# Tuning a minibinder against a Natronospirillum DUF3135 protein

The binder covers a patch of helices and loops toward the C-terminal end of a DUF3135 domain-containing protein from Natronospirillum. This surface mixes arginines with prolines and other hydrophobic residues, and the 65-residue binder lays two helices across it. All structures and binding effects here come from computation, and none has been measured.

Target: MPATGTWEPEQDQLKPDPSRVRTWLQRDWQQPDDLKQLDDLDQASLQRWIDLPEERWAALLDSLSTDQLVGLMRLCTLAEQHLAGCAAGEQSVVIHAFRRYRQQLGRPDPELTRWIRSHSDNRFLPYGPAL

Starting binder: SEEEREELRKIFDIKYEYFEPYAVEFEERLRRRERGEEGAEEISEDEYEEYLWFKDMMERILRLL

Folding the sequences together gives this model.
């Protein structure tokens, strides 16, 4: 039996778990109802991770393919808009993911940029509304 | 208010970081195409519309600062 009260890793080093995030990125994130693919534990984890500073996300983001970055931007755009406690404002990981996406691809896909614009009220997103 | 203006300035700075290199590259593609340079890339309607939308958005924000 595991010992009661075993300490988990320190909270001041909270980082998104790469294997869980990559598992999420195997699914499609196109509309708000797709968020039902996250169970309560996944939603709670995303709530804790979504507005973490860039340095906590950086190693994971640097390891993602272009398609995975698109998936993450879609997932987090929807989560920020529709999941309680996930609003991230200027701390949005979508901002950091888009920077890497731009560096890898060189040009934004108009379908993606219009999609972000139509699924977010976060004025800080590169392609979100401003006014 | 000054607080609203400061927030709008942050919004502008974040969006401009993405817009500036994109606009530089896109406008160069437009100039090459308009000059008829051999090998100039085609520009789709969707690409041009997104550029114009982003440019208009940046100009609208700038007018409010």
């Amino acid at each position: 039996m595991p010992a009661t009260g075993t300490w988990e890793p320190e909270q001041d080093q909270l980082k998104p778990d790469p294997s869980r995030v990559r598992t999420w990125l195997q699914r499609d994130w196109q509309q708000p109802d797709d968020l039902k693919q996250l169970d309560d534990l996944d939603q709670a984890s995303l709530q804790r991770w979504i507005d973490l500073p860039e340095e906590r996300w950086a190693a994971l983001l640097d390891s993602l393919s272009t398609d995975q970055l698109v998936g993450l931007m879609r997932l987090c755009t929807l989560a920020e808009q529709h999941l309680a406690g996930c609003a991230a404002g200027e701390q949005s990981v979508v901002i950091h993911a888009f920077r890497r996406y731009r560096q890898q691809l060189g040009r934004p896909d108009p379908e993606l940029t219009r999609w972000i614009r139509s699924h977010s009220d976060n004025r800080f997103l590169p392609y979100g509304p401003a006014l | 208010s000054e607080e609203e203006r400061e927030e709008l300035r942050k919004i502008f700075d974040i969006k401009y970081e993405y817009f500036e290199p994109y606009a530089v590259e896109f406008e160069e593609r437009l100039r090459r195409r308009e000059r008829g340079e051999e090998g100039a890339e085609e520009i789709s309607e969707d690409e041009y519309e997104e550029y114009l939308w982003f440019k208009d958005m940046m100009e609208r924000i700038l007018r409010l600062l």

Below, residues numbered up to 65 are the binder's, and those from 90 upward are the target's. Each mutant is built on and compared with the working design, meaning the best so far.

## 1. L8Y

L8, in the first helix, only grazes target R123 and L131. Predicted binding is essentially unchanged. The larger tyrosine rests against L131, but this peripheral contact seems to add little, so L8 stays.

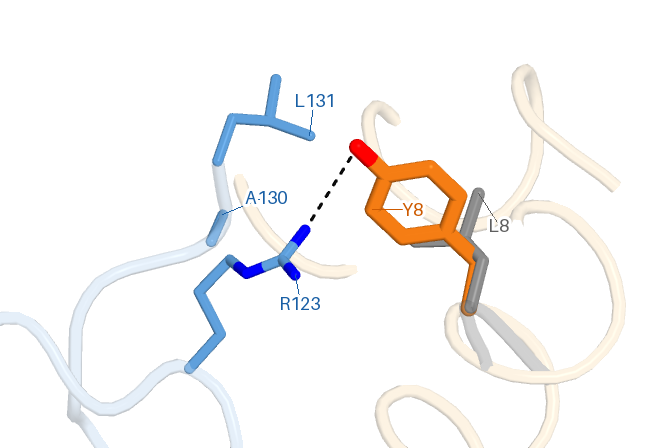
L8Y near target R123, A130 and L131, with the old side chain gray, the new one orange and target residues blue. In every panel, a dashed line is a polar contact in that particular model; some don't hold up in repeat predictions, and the text doesn't count them.

## 2. P21L/E47N/M57F

P21 and E47 brush target R102 and P110, respectively, while M57 sits against A130. The combination is predicted to be very harmful and is dropped. The mutant has no reliable placement on the target, so its contacts cannot tell us which mutation is responsible.

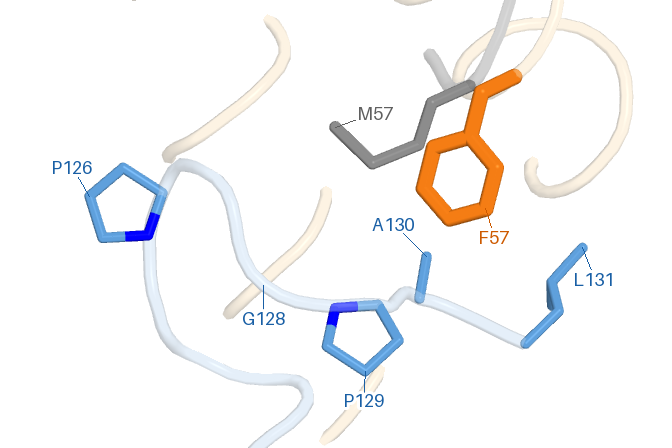
M57F overlaid on the earlier pose, near target P129, A130 and L131.

## 3. K15Q

K15 hydrogen-bonds to the target backbone at R123, L125 and G128 and leans on P126. Predicted affinity rises, making this the working design.

Q15 keeps the R123 and L125 bonds and touches A130. Nearby, K10 gains F124, I11 gains A130 and Y18 bonds to the F124 backbone, although L64 loses L131. A shorter, neutral amide probably suits this loop because it can bond to the backbone without bringing positive charge to an arginine-rich surface.

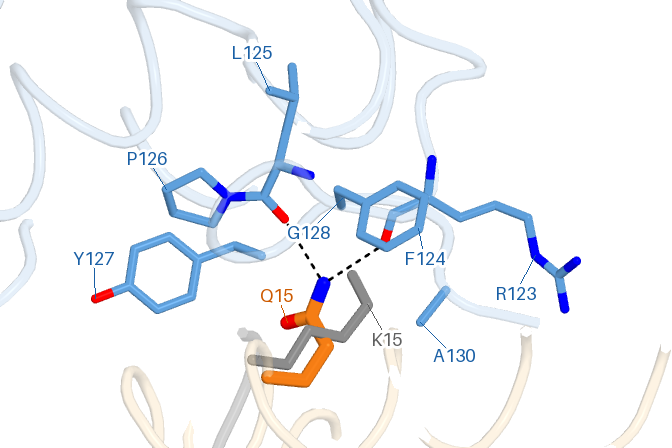
K15Q beside the target loop from R123 to A130.

## 4. D13A/Y18F/Y22F/D46E

D13 has no lasting target contact. Y18 touches F98, L125 and P126 and bonds to the F124 backbone, Y22 rests on P108, and D46 forms a salt bridge with R114. Predicted binding is improved, and all four mutations carry forward.

F18 nestles among I95, F98, R99, R102 and P126, while F22 reaches Y127 as well as P108. E46 touches P110 and R114 without the salt bridge, and A13 stays clear of the target. Removing the hydroxyls may let the rings settle onto nonpolar surface, but no single mutation can take the credit.

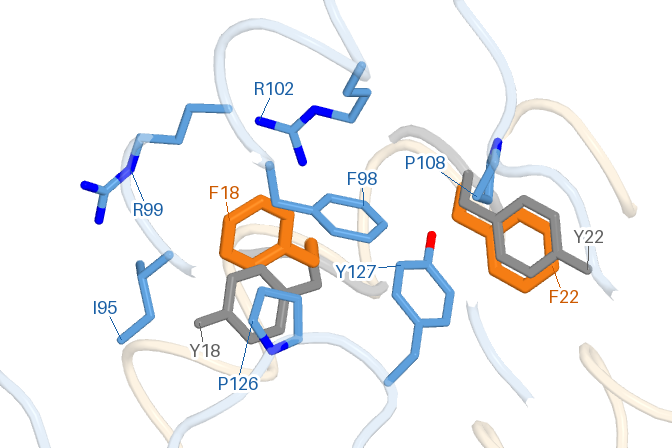
Y18F and Y22F with target I95, F98, R99, R102, P108, P126 and Y127.

## 5. F22I/R29N/E49R

F22 contacts target P108 and Y127, R29 lies against the like-charged R107, and E49 pairs with R114. Here predicted affinity falls sharply, so the set is discarded.

The binder shifts, bringing F19 onto P126, Y127 and G128. I22 retains only P108, and neither N29 nor R49 holds a target contact. The lost ring and the charge reversal near R114 are both plausible causes.

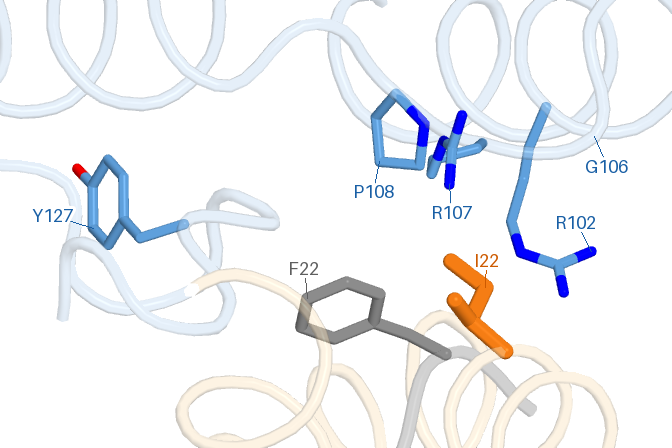
F22I near target R107, P108 and Y127.

## 6. I11P

I11 fits against target R123, F124 and A130. The mutant is far inferior by the score, and I11 stays.

P11 still touches R123 and F124 but misses A130, and the E7–R123, Q15–A130 and F18–R102 contacts disappear. Proline lacks the backbone NH needed within a helix, so it likely distorts this whole stretch.

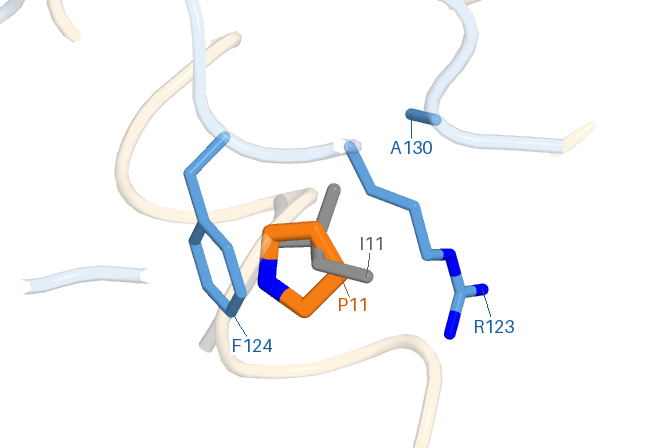
I11P with target R123, F124 and A130.

## 7. E7D/F18Y/E41R/F54Y

E7 and the loop residue E41 form salt bridges with target R123 and R107. F18 occupies the site around F98 and P126, and F54 touches Y127. Predicted binding is greatly reduced, and none of these is kept.

D7 and Y54 lose steady contact, while Y18 keeps I95, F98 and P126 but loses R99. R41 puts a positive charge near R107, which now pairs with E47. That repulsion could contribute, as could the shortened acid or the added hydroxyls.

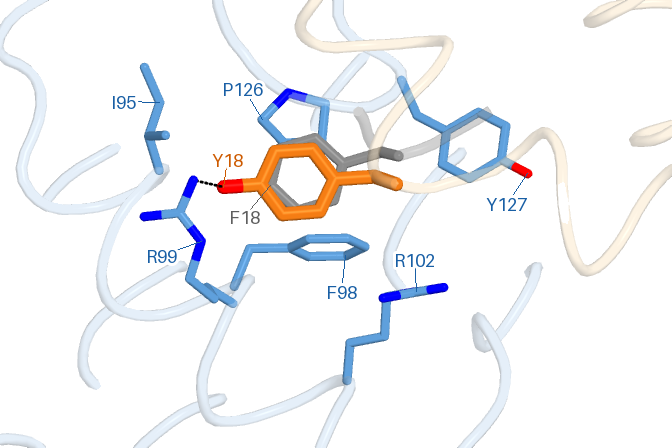
F18Y among target I95, F98, R99, R102 and P126.

## 8. F22L/S44T/E50V/M57Q

F22 touches target P108 and Y127, S44 has no steady partner, and M57 meets A130. E50 lies on P110, hydrogen-bonds to T113 and pairs with R114 and R117. The set is predicted to be harmless but no real help, so the working design stands.

L22 preserves both contacts, T44 remains free, V50 touches only P110, and Q57 skims the target's tail. The E49–R114 bridge also goes. E50's salt bridges appear dispensable, though gains elsewhere, such as Q15 bonding to the F124 backbone, could mask a cost.

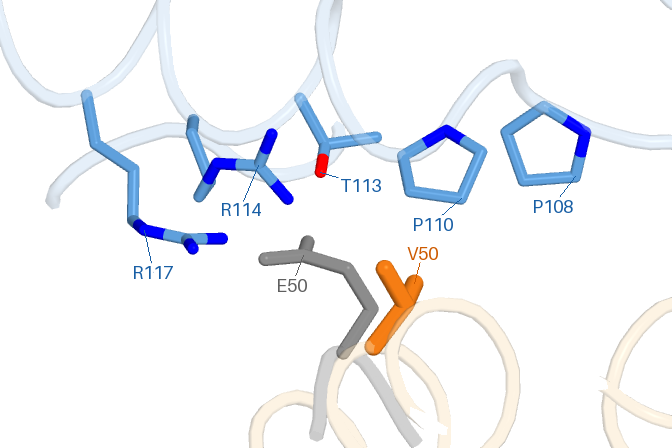
E50V near target P110, T113, R114 and R117.

## 9. I14W/E47V/W53H/R60Y

I14 sits against target I95 and F124, E47 against P110, W53 against R117 and Y127, and R60 against L131. Predicted affinity drops steeply, and the mutant is set aside. No dependable pose emerges. Tryptophan may crowd position 14 and histidine may leave a gap at 53, but both are guesses.

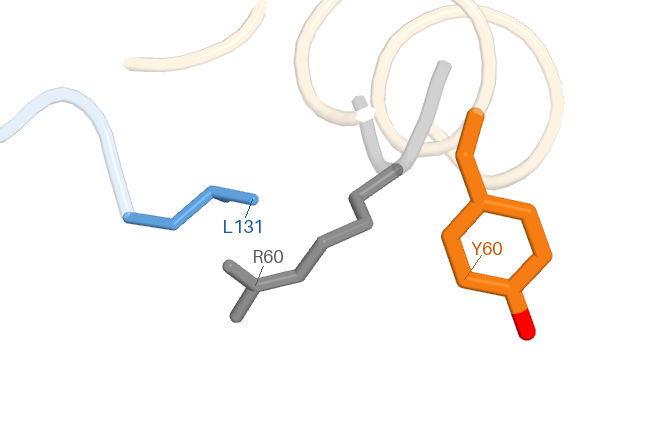
R60Y overlaid on the earlier pose, beside target L131.

## 10. E7D/K10T/E50W/I61L

E7 pairs with target R123, and K10 pairs with E90 while touching F124. E50 engages P110, T113, R114 and R117, and I61 meets L131. Together these mutations are predicted to be very harmful, so they are rejected. The binder's placement becomes uncertain. Disturbing charge pairs on both helices may be too much, but the effects cannot be separated.

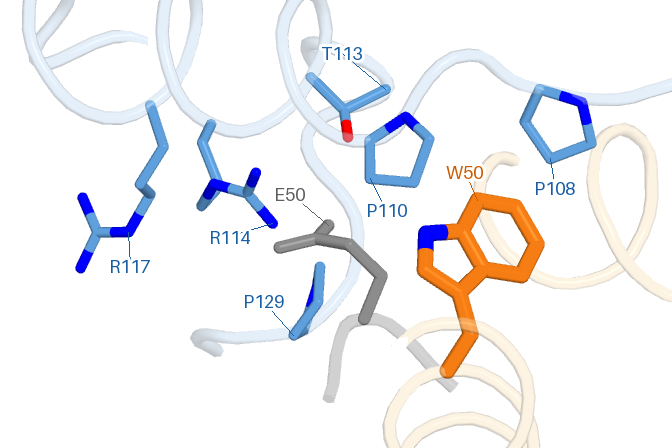
E50W near target P110, T113, R114 and R117.

## 11. I11E/F18L/F54M

I11 covers target R123, F124 and A130, F18 fills the site by F98, and F54 leans on Y127. By the score this mutant is much inferior, and it goes no further.

E11 forms a salt bridge with R123, but E7 loses its own, and position 11 gives up F124 and A130. L18 keeps I95, F98 and P126 but loses R99, while M54 retains Y127. The likely lesson is that a new charge pair does not repay lost hydrophobic packing here.

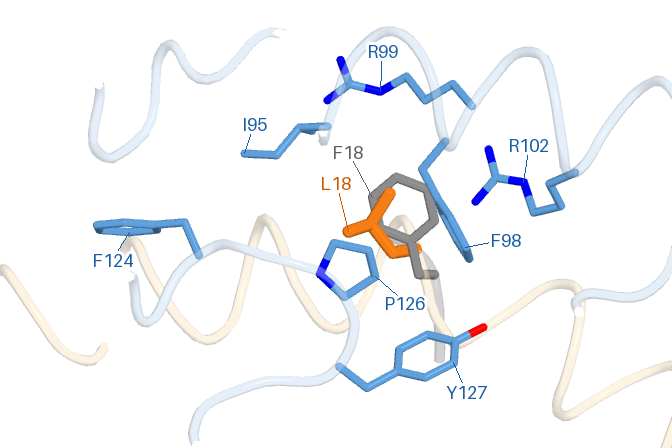
F18L among target I95, F98, R99, R102 and P126.

## 12. F18L/E25I/E46R/E50K

F18 lies between target F98 and P126 and their neighbors, E25 pairs with R107, and E46 and E50 both face P110 and R114. Predicted binding is severely reduced, leaving the working design as it is. There is no trustworthy pose to inspect, but removing three acids and adding two bases opposite arginines would be expected to cause repulsion.

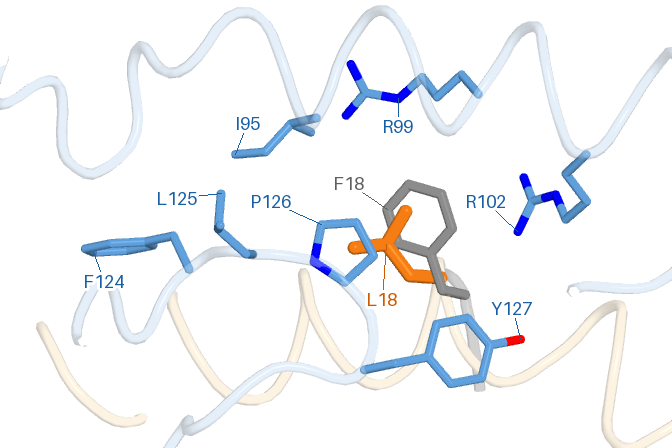
F18L overlaid on the earlier pose, near target I95, R99, R102 and P126.

## 13. E49A

E49, in the second helix, forms a salt bridge with target R114. Predicted affinity falls, so the glutamate stays. A49 makes no steady contact, suggesting that negative charge here is useful. The bridge itself may not be essential, since mutant 8 loses it at no net cost while keeping E49.

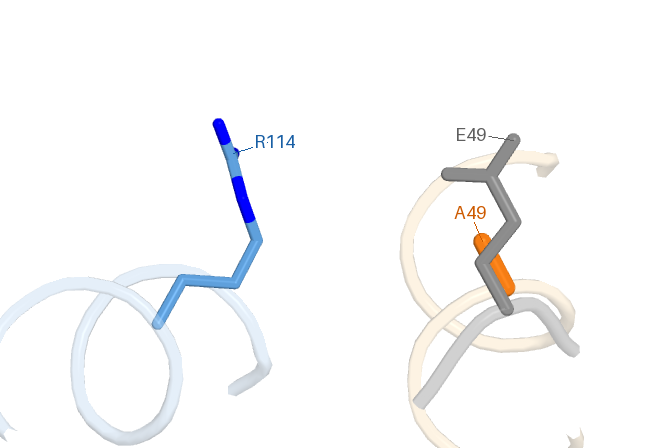
E49A opposite target R114.

## 14. E25D/E50L/M57Q

E25 lies along target R107 and pairs with it, E50 engages P110, T113, R114 and R117, and M57 touches A130. This mutant is superior by the score and becomes the working design.

D25 keeps the salt bridge, Q57 meets L131, and E46 loses R114. L50 trades the polar bonds for packing against P108, P110 and T113. Leucine covers more of this proline-lined patch than valine does in mutant 8, which also has M57Q, though other differences prevent a clean comparison.

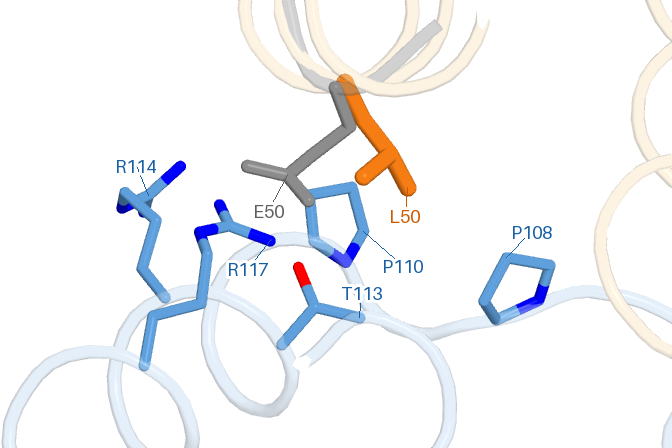
E50L with target P108, P110, T113, R114 and R117.

## 15. L50N

L50 rests on target P108, P110 and T113. The swap is predicted to be harmful, and leucine is retained.

N50 keeps P110 and hydrogen-bonds to T113 and R117, but loses P108. Even added contacts at F18, F22 and Q57 do not compensate. This single mutation supports the idea that nonpolar coverage is worth more here than hydrogen bonds, which must compete with water.

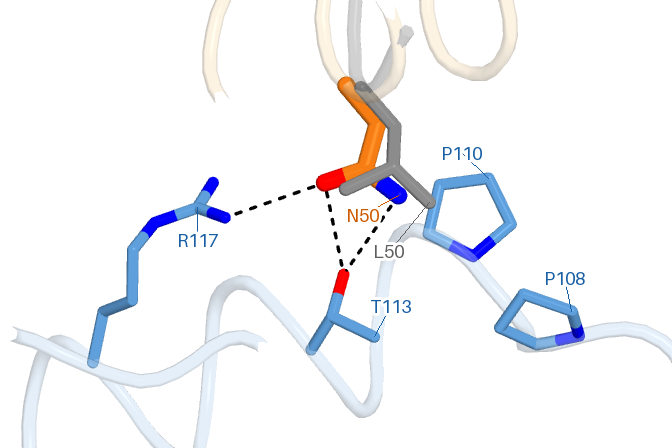
L50N with target P108, P110, T113 and R117.

## 16. E7Y

E7 forms a salt bridge with target R123. With tyrosine, predicted binding is about the same, and E7 stays. Y7 gives up the bridge and lies against F124, apparently an even trade at the edge of the interface.

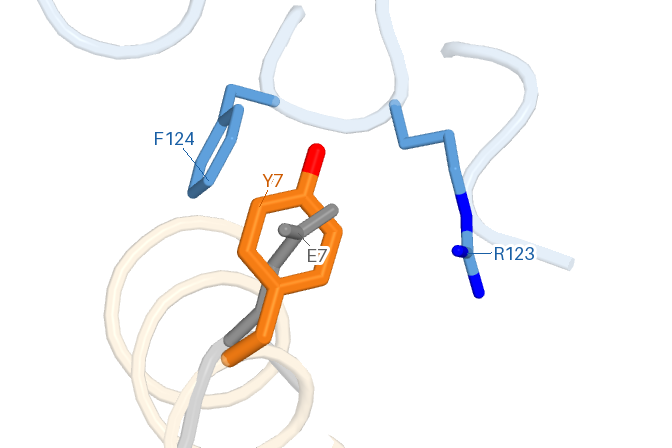
E7Y beside target R123 and F124.

## 17. E7P/K10E/E46D/Q57Y

E7 pairs with target R123, K10 pairs with E90 and touches F124, E46 meets P110, and Q57 meets L131. Predicted affinity falls a long way, and the set is not adopted.

The binder shifts, P7 only brushes F124, and E10 faces the like-charged E90. D46 gains a bridge to R114, and Y57 contacts A130 and L131 and bonds to the P129 backbone, but I11 and Q15 lose A130 and R60 loses L131. Repulsion and a helical proline may outweigh the local gains.

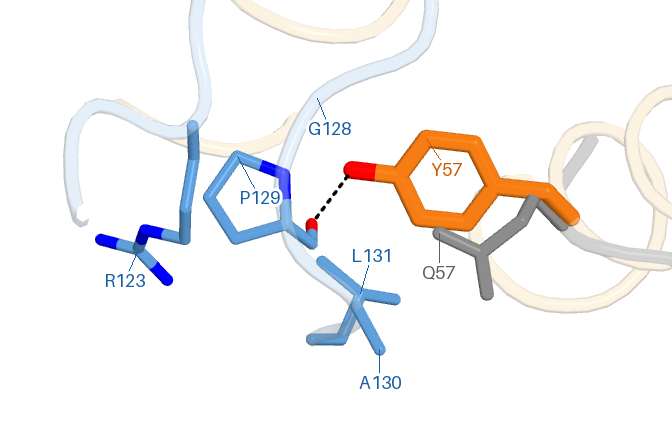
Q57Y near target P129, A130 and L131.

## 18. I14M

I14 is seated against target I95 and F124. Predicted binding is reduced, so isoleucine stays. M14 touches the same residues, and the contacts do not explain the loss. The stiffer, branched isoleucine may simply fit better.

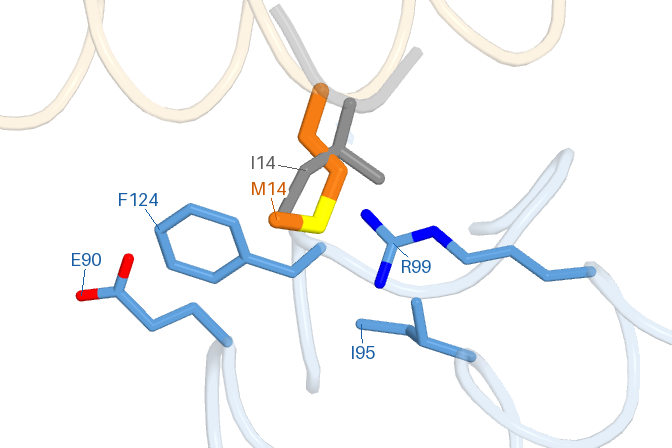
I14M near target E90, I95, R99 and F124.

## What the predictions favor

The best design overall is mutant 14, which carries D13A/K15Q/Y18F/Y22F/E25D/D46E/E50L/M57Q. Its predicted binding is greatly improved over the start, and its interface is modelled with confidence.

Final binder: SEEEREELRKIFAIQYEFFEPFAVDFEERLRRRERGEEGAEEISEEEYELYLWFKDQMERILRLL

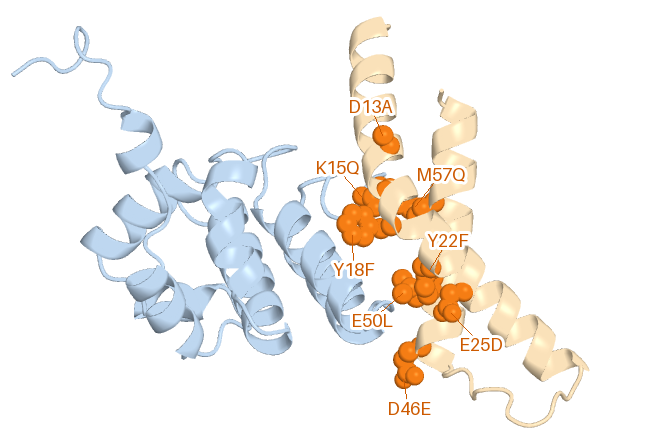
The final complex, with the target pale blue, the binder pale orange and side chains that differ from the start as orange spheres.

On the first helix, the predictions favor isoleucines at 11 and 14 around target F124, and a neutral glutamine at 15 bonding to the loop backbone. Phenylalanines at 18 and 22 cover the surface from F98 and P126 to P108, although their support comes only from combined mutations.

On the second helix, they favor leucine at 50 against P108, P110 and T113. W53 and F54 cover Y127, and Q57, R60 and I61 meet L131, but none of these is tested alone.

Around this core, the favored charges mostly complement the target: E17 by R99 and R102, D25 and E41 by R107, E49 near R114, and K10 by E90. Positions 7 and 8 tolerate tyrosine without predicted benefit. The predictions argue against proline in the first helix's contact stretch, new like charges across the interface, and trading hydrophobic packing for polar bonds at 50 and probably 11.